A nanobody against a dynein light chain from Stentor coeruleus

The starting design is a 113-residue nanobody that sits against a helical face of a Stentor coeruleus dynein light chain, using mainly its CDR2 loop, with support from CDR1 and the framework. All structures and effects described here are computational predictions, judged at the binding interface, and none has been measured.

Target sequence: MQSLEKTKEELKDILDSLVGRMTNSRQQWTEDEISQLSVEVPQKVVEELYSSNKNFKFCAVCTITKKTQSSLHINSACMWNAERDGFISTQAENALFFCIVNVFAVGI

Starting nanobody: EVQLVESGGGVVQPGGSLRLSCVASRITVRDNWMAWYRQTPGNQRDWLATILLSAFPLYADSVKGRFTVSRDNAKNTVYLQMNSLRPEDTALYYCRDENNNYWGQGTLVTVSS

In silico complex, binder last:
């Protein structure tokens, strides 16, 4: 019906909007609130992505890092079916931190 | 200049329904994340729903199942169908272009017996 690339664009649209809004849901953040965000974001992400497309199993990883002078490198590798499986990611920010979400979608 | 004009607000009894409209000019609703917010006096604006580029809807937990966001690309209009209205839904309702941060002027919804 629809290509994998078109499907990934639709999933990315959801991912970008959801993570952006959640990352900017407060003006001030305690450490406990940031920790709770790191739990809630991947949960909400996989819920909404699955609601939009039942043809995948989803795995999401959320990384939150404060805006400091340190560099951060995140990499992945997948041995899968490139015709049916895919990877999308987003990076959102506020004044205090970056919120990075990596999503692996494995075709059923 | 971009304009977002909300309409459809009014007074309705608890359990009733209303449909809000947001007509956009100088932006295309299909190409932007279009959202609905509401605000009660003394409080910040609360996010309610967003319609994404693919027309996929996102909802706040507080309105999921009662409110439906949709759009008509030919009329460049976004809608919020509000069902099973409650007194706590009384607020000023705003349309927002999330990508460009434009807001409408708002339309008032009052839910009272």
């Amino acid at each position: 019906m629809q290509s994998l690339e078109k499907t990934k664009e639709e999933l990315k649209d959801i991912l970008d909007s959801l993570v952006g809004r959640m990352t900017n849901s407060r003006q001030q953040w305690t450490e406990d609130e940031i920790s709770q965000l790191s739990v809630e974001v991947p949960q909400k992400v996989v819920e909404e992505l699955y609601s939009s497309n039942k043809n995948f199993k989803f795995c999401a990883v959320c990384t939150i890092t404060k805006k400091t002078q340190s560099s951060l490198h995140i990499n992945s590798a997948c041995m899968w079916n490139a015709e049916r499986d895919g990877f999308i990611s987003t990076q959102a920010e506020n004044a205090l931190f970056f919120c990075i979400v990596n999503v692996f979608a494995v075709g059923i | 200049e971009v304009q977002l004009v909300e309409s459809g607000g009014g007074v309705v009894q608890p359990g009733g329904s209303l449909r809000l409209s947001c007509v956009a000019s100088r932006i295309t609703v299909r190409d932007n994340w279009m959202a609905w917010y509401r605000q009660t006096p003394g409080n910040q604006r609360d996010w309610l729903a967003t319609i994404l580029l693919s027309a996929f809807p996102l909802y706040a937990d507080s309105v999921k199942g009662r409110f439906t966001v949709s759009r008509d690309n030919a009329k460049n209009t976004v809608y919020l169908q509000m069902n099973s209205l409650r007194p706590e839904d009384t607020a000023l309702y705003y349309c927002r272009d999330e990508n460009n941060n434009y807001w409408g002027q708002g339309t008032l919804v009052t839910v009272s017996s």

Residues are numbered sequentially along each chain, without an antibody scheme. In CDR1, Trp33 hydrogen-bonds to target Asp13 and rests on Asp16 and Ser17. In CDR2, Leu52, Leu53 and Ser54 cover the target's Glu10, Asp13 and Ile14, while Phe56 lies against its Ile14, Ser51 and Ser52, and Leu58 against its Glu48. From the framework, Trp47 leans on target Arg21, and Asp61 and Lys64 form salt bridges with target Lys44 and Glu48, respectively.

The first round, Trp33His/Thr50Phe, is predicted to impair binding severely. No reliable pose emerges. Histidine may be too small to replace the indole over target Asp13, Asp16 and Ser17, and phenylalanine may crowd a spot where threonine only grazed Ser17.

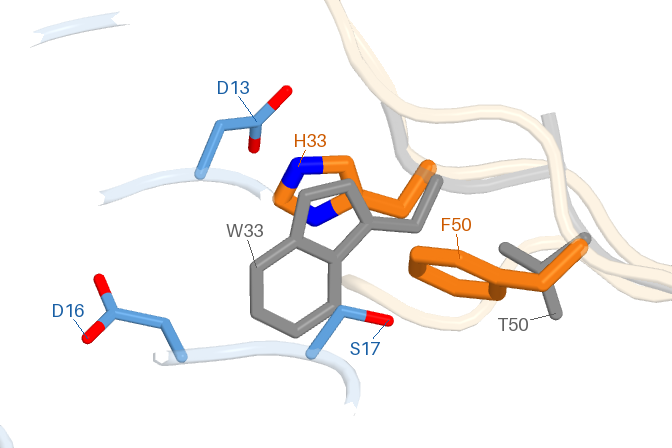
Trp33His/Thr50Phe laid onto the earlier pose near target Asp13, Asp16 and Ser17, with old side chains gray, new ones orange and target residues blue. Only one of the repeated predictions is pictured each time, with dashes for its possible hydrogen bonds; the discussion ignores those that don't recur across predictions.

Trp33His/Phe56Asn/Leu58Val is expected to hurt badly, and the nanobody again finds no convincing placement. All three side chains shrink, which plausibly strips packing from target Ser17, Ile14 and Glu48 at once.

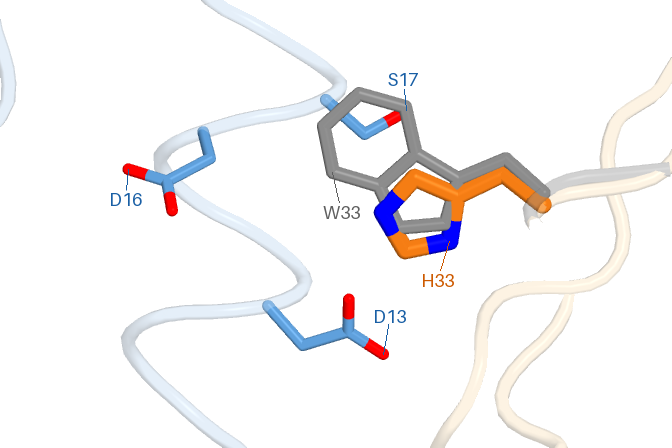
Trp33His laid onto the earlier pose, with target Asp13, Asp16 and Ser17.

With Ser54Met/Phe56Glu, predicted binding is about unchanged. The nanobody adopts a different pose, however, in which neither new residue keeps steady contact. A glutamate at 56 may be unwelcome near target Glu48, but the contacts do not explain the even result. The starting design remains the running best.

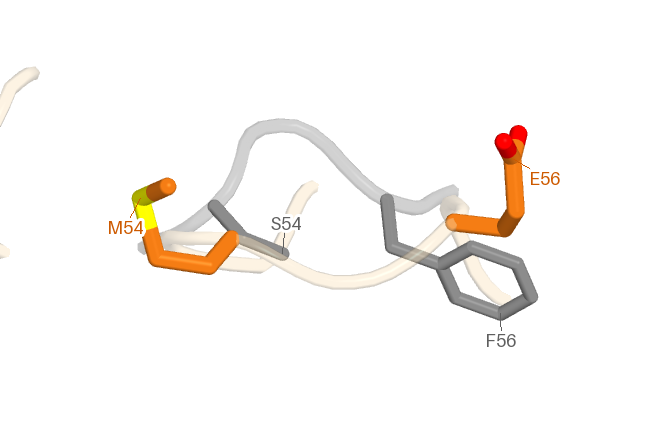
Ser54Met/Phe56Glu, with the old binder laid onto the new pose and no target residue close enough to draw.

Trp33Lys/Ser54Trp is predicted to impair binding greatly, leaving no dependable pose. Lysine might seem suited to target Asp13 and Asp16, but it lacks the flat packing surface of an indole. Tryptophan may also be too bulky where serine met target Glu10.

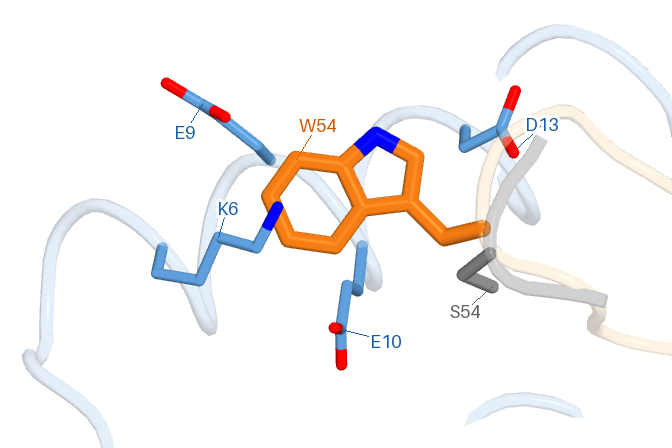
Ser54Trp laid onto the earlier pose, with target Lys6, Glu9, Glu10 and Asp13.

Next, Leu53Ile/Ser54Arg/Leu58Gly is expected to hurt heavily. The complex cannot be modelled with confidence. Glycine removes the side chain that lay on target Glu48, and any attraction between arginine and target Glu10 or Asp13 appears insufficient to compensate.

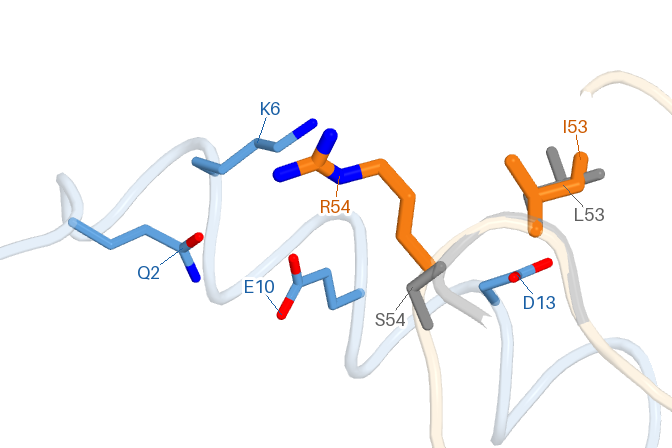
Leu53Ile and Ser54Arg laid onto the earlier pose, with target Gln2, Lys6, Glu10 and Asp13.

Leu52Val/Leu53Ile/Phe56His is predicted to improve binding greatly and becomes the running best. His56 keeps the phenylalanine's packing on target Ile14, Ser51 and Ser52 and adds a hydrogen bond to Glu48, as a ring bearing polar nitrogens can. Val52 lets go of target Ile14 but stays on Asp13, and Ile53 packs less while keeping its backbone hydrogen bond to Asp13. The unchanged Ser54 now bonds to that aspartate through backbone and side chain, and Leu58 reaches target Leu18. These polar links probably matter, though no mutation can be credited alone.

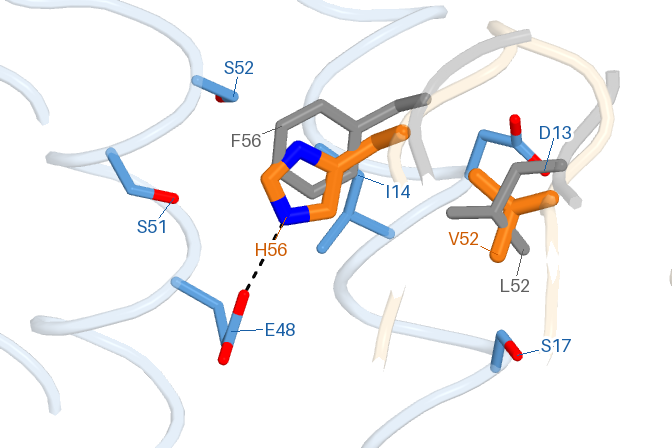
Phe56His and Leu52Val with target Asp13, Ile14, Ser17, Glu48, Ser51 and Ser52.

For Ile53Val/Ser54Gly/Leu58Pro, the change is expected to hurt badly, and no clear pose survives. Glycine lacks the hydroxyl that bonded to target Asp13, while proline constrains the backbone and probably covers target Leu18 and Glu48 less well than leucine.

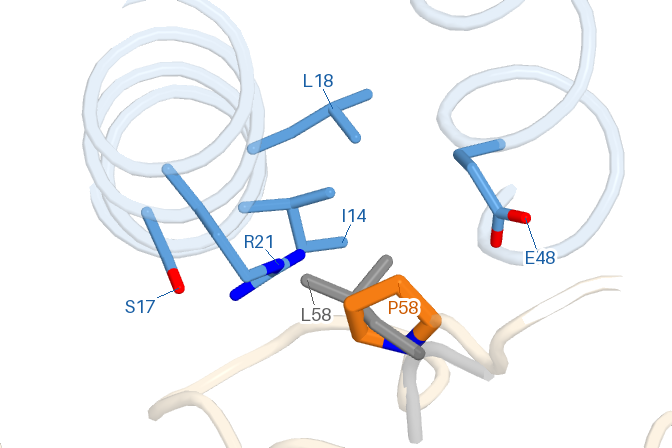
Leu58Pro laid onto the earlier pose, with target Ile14, Ser17, Leu18, Arg21 and Glu48.

Ser54Arg/Pro57Ile is predicted to impair binding sharply. The pose shifts, and neither new residue holds on to the target. Pro57 only brushed target Glu48, so the likelier cause is losing the serine's close bonding to Asp13, which a long arginine may be unable to reproduce.

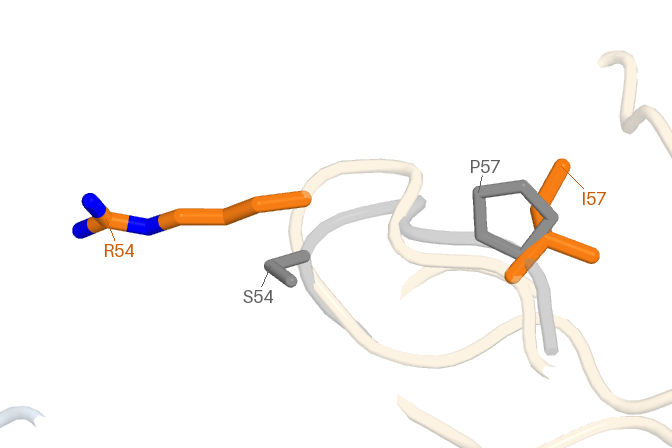
Ser54Arg/Pro57Ile, with the old binder laid onto the new pose and no target residue close enough to draw.

Thr50His/His56Asp/Leu58Gln is also expected to hurt greatly, with no trustworthy placement. It replaces a threonine that hydrogen-bonds to target Arg21 in the running best, puts a negative charge beside target Glu48, and offers a polar amide to target Leu18. Any of these could contribute.

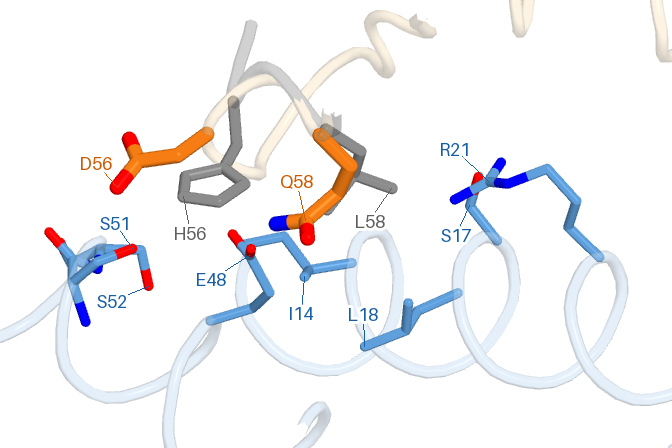
Leu58Gln and His56Asp laid onto the earlier pose, with target Ile14, Ser17, Leu18, Arg21, Glu48, Ser51 and Ser52.

Ala55Gly/Leu58Ile is expected to help and is carried forward. The contacts do not show why. Position 55 has no steady partner before or after, Ile58 keeps target Glu48 but loses Leu18, and the nanobody's Lys64 gives up its salt bridge to Glu48. Glycine may let the loop turn more comfortably, but that is conjecture.

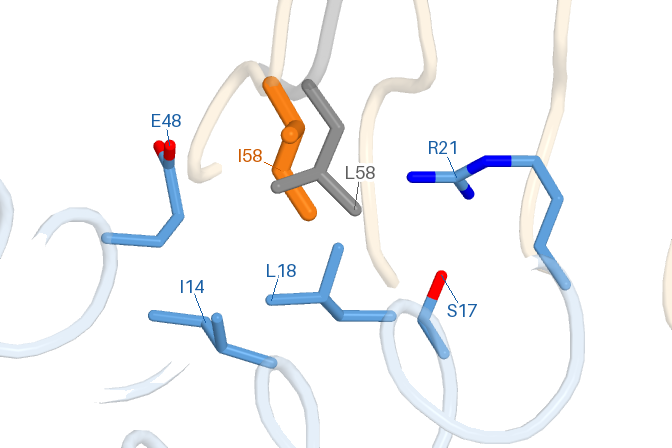
Leu58Ile with target Ile14, Ser17, Leu18, Arg21 and Glu48.

Ser54Arg/Pro57Arg/Ile58Val is predicted to impair binding severely. In an altered pose, Arg54 leaves target Glu10 and Asp13 to pack on Gln43 and form a salt bridge with Glu47, close to the like charge of Lys44. Val58 moves to target Tyr50, and Arg57 finds no stable partner. The new salt bridge seems a poor exchange for the hold on Asp13.

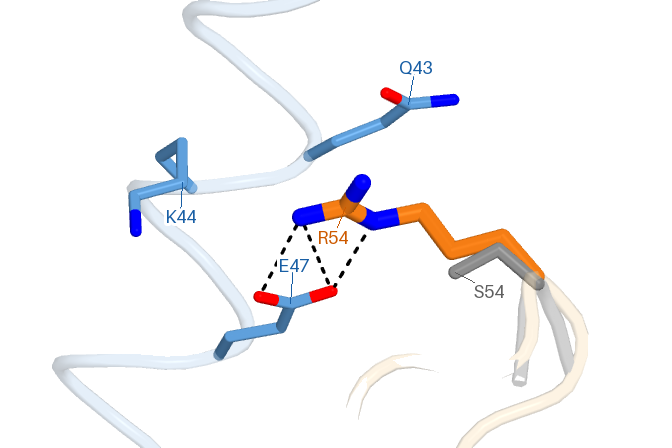
Ser54Arg, with the old binder laid onto the new pose, beside target Gln43, Lys44 and Glu47.

Ile53Leu/His56Phe/Ile58Leu, which restores three starting residues, is expected to hurt badly. None of them keeps steady contact, and the nanobody's Thr50 and Glu98 lose their hydrogen bond and salt bridge to target Arg21. Phenylalanine cannot make the histidine's bond to target Glu48, a plausible cause, although these same residues did engage the target in the starting loop.

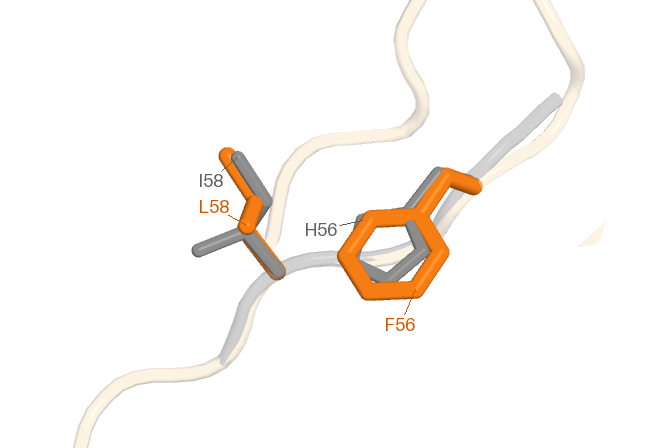
His56Phe and Ile58Leu, with the old binder laid onto the new pose and no target residue close enough to draw.

With Trp33Lys/Ile53Leu/Ser54Pro, the mutations are predicted to impair binding greatly. No credible pose is found. All three positions bonded to target Asp13, and the substitutions remove the indole at 33 along with both the hydroxyl and the backbone NH at 54, probably undoing that anchor.

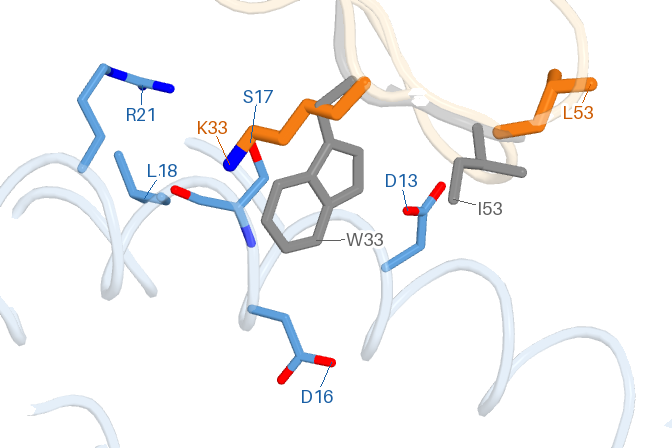
Trp33Lys and Ile53Leu laid onto the earlier pose, with target Asp13, Asp16, Ser17, Leu18 and Arg21.

Ser54His/Pro57Ile/Ile58Met is predicted to improve binding and becomes the running best. His54 preserves the serine's hydrogen bonding to target Asp13 and its contact with Glu10, while the ring adds packing on Asp13 and Ile14. The longer, flexible Met58 spans target Leu18 and Glu48, and Val52 regains Ile14. Ile57, like the proline, only skims Glu48. The broader packing appears to outweigh the loss of the links from Thr50 and Glu98 to target Arg21.

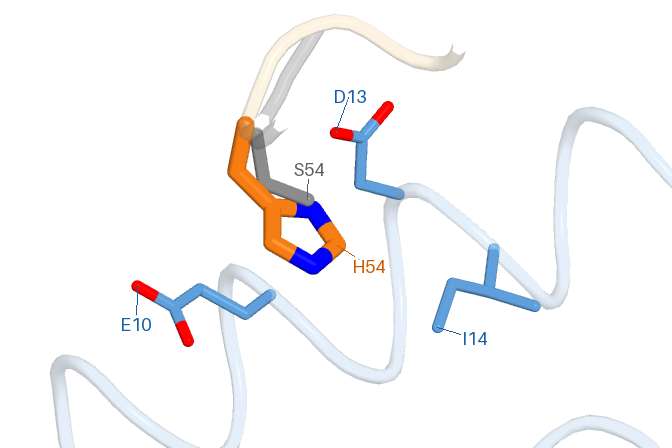
Ser54His with target Glu10, Asp13 and Ile14.

Ile53Leu/Ile57Val is expected to make little difference, and the running best stays. Leu53 keeps the backbone hydrogen bond to target Asp13 and adds some packing there, while Val57 remains at the fringe of Glu48. Both positions seem tolerant of these conservative swaps, which suggests that Ile53Leu was not the main problem in earlier rounds.

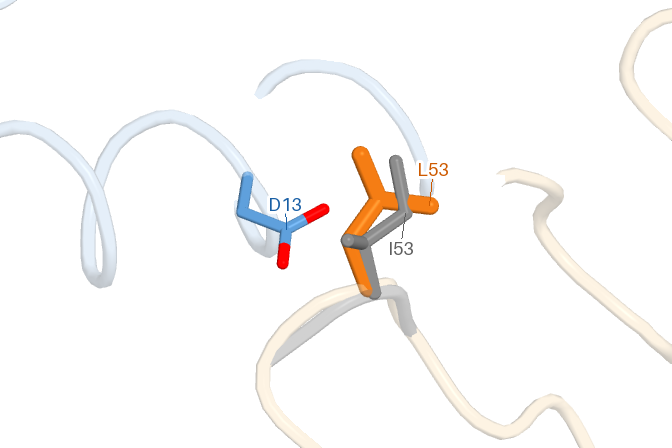
Ile53Leu with target Asp13.

Thr50Ile/Ile53Asn/Met58Gly is expected to hurt severely, leaving the pose unresolved. Glycine erases the methionine's packing on target Leu18 and Glu48. Isoleucine may also crowd target Ser17 and Arg21, and asparagine may alter the loop where its backbone meets Asp13.

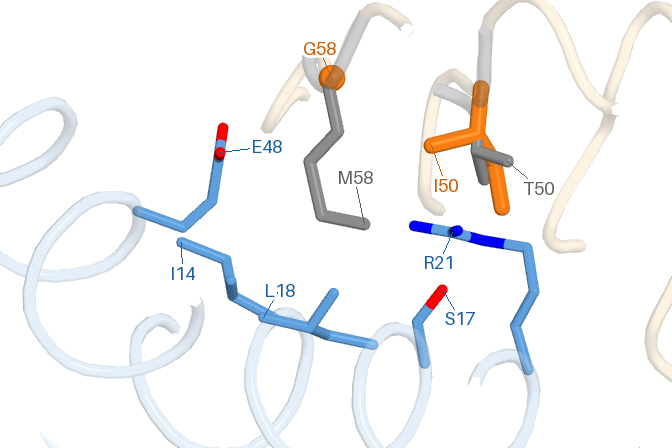
Met58Gly and Thr50Ile laid onto the earlier pose, with target Ile14, Ser17, Leu18, Arg21 and Glu48.

The best design overall comes from the fourteenth round and carries Leu52Val/Leu53Ile/Ser54His/Ala55Gly/Phe56His/Pro57Ile/Leu58Met, all in CDR2. It is predicted to bind far better than the start, with a confidently modelled interface.

Final nanobody: EVQLVESGGGVVQPGGSLRLSCVASRITVRDNWMAWYRQTPGNQRDWLATIVIHGHIMYADSVKGRFTVSRDNAKNTVYLQMNSLRPEDTALYYCRDENNNYWGQGTLVTVSS

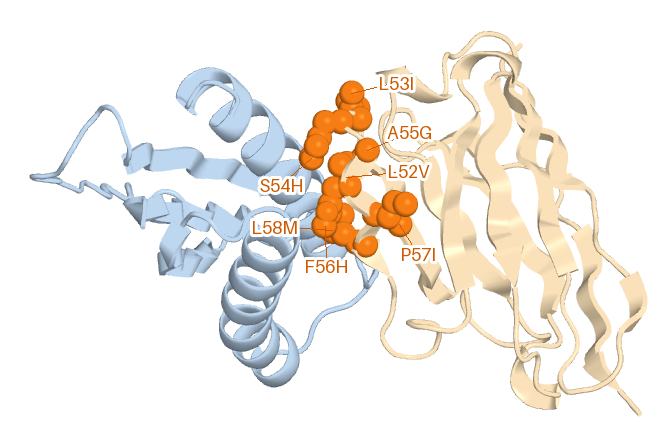
The final complex, with the target pale blue, the binder pale orange and side chains that differ from the start as orange spheres.

The predictions favor a binder that hydrogen-bonds to the target's Asp13 and Glu48 while covering the nonpolar Ile14 and Leu18. Asp13 is held by Trp33, the backbone at 53, and a residue at 54 that bonds through both backbone and side chain, with histidine adding packing that serine lacks. At 56, histidine offers a ring for target Ile14 and Ser52 and a polar group for Glu48. Position 58 suits a sizeable hydrophobic residue such as methionine or isoleucine, and valine serves at 52. Position 53 accepts isoleucine or leucine, and 57 contributes little contact. In the framework, Trp47 stays on target Arg21 and Asp61 pairs with target Lys44.

The predictions disfavor replacing Trp33 or Thr50, putting arginine, tryptophan, glycine or proline at 54, placing an acid at 56, and using a small or polar residue at 58, though each was tried only alongside other mutations. Despite the acidic surface, no variant with an added lysine or arginine is predicted to help. What the models prefer here is close-fitting side chains that combine packing with hydrogen bonding.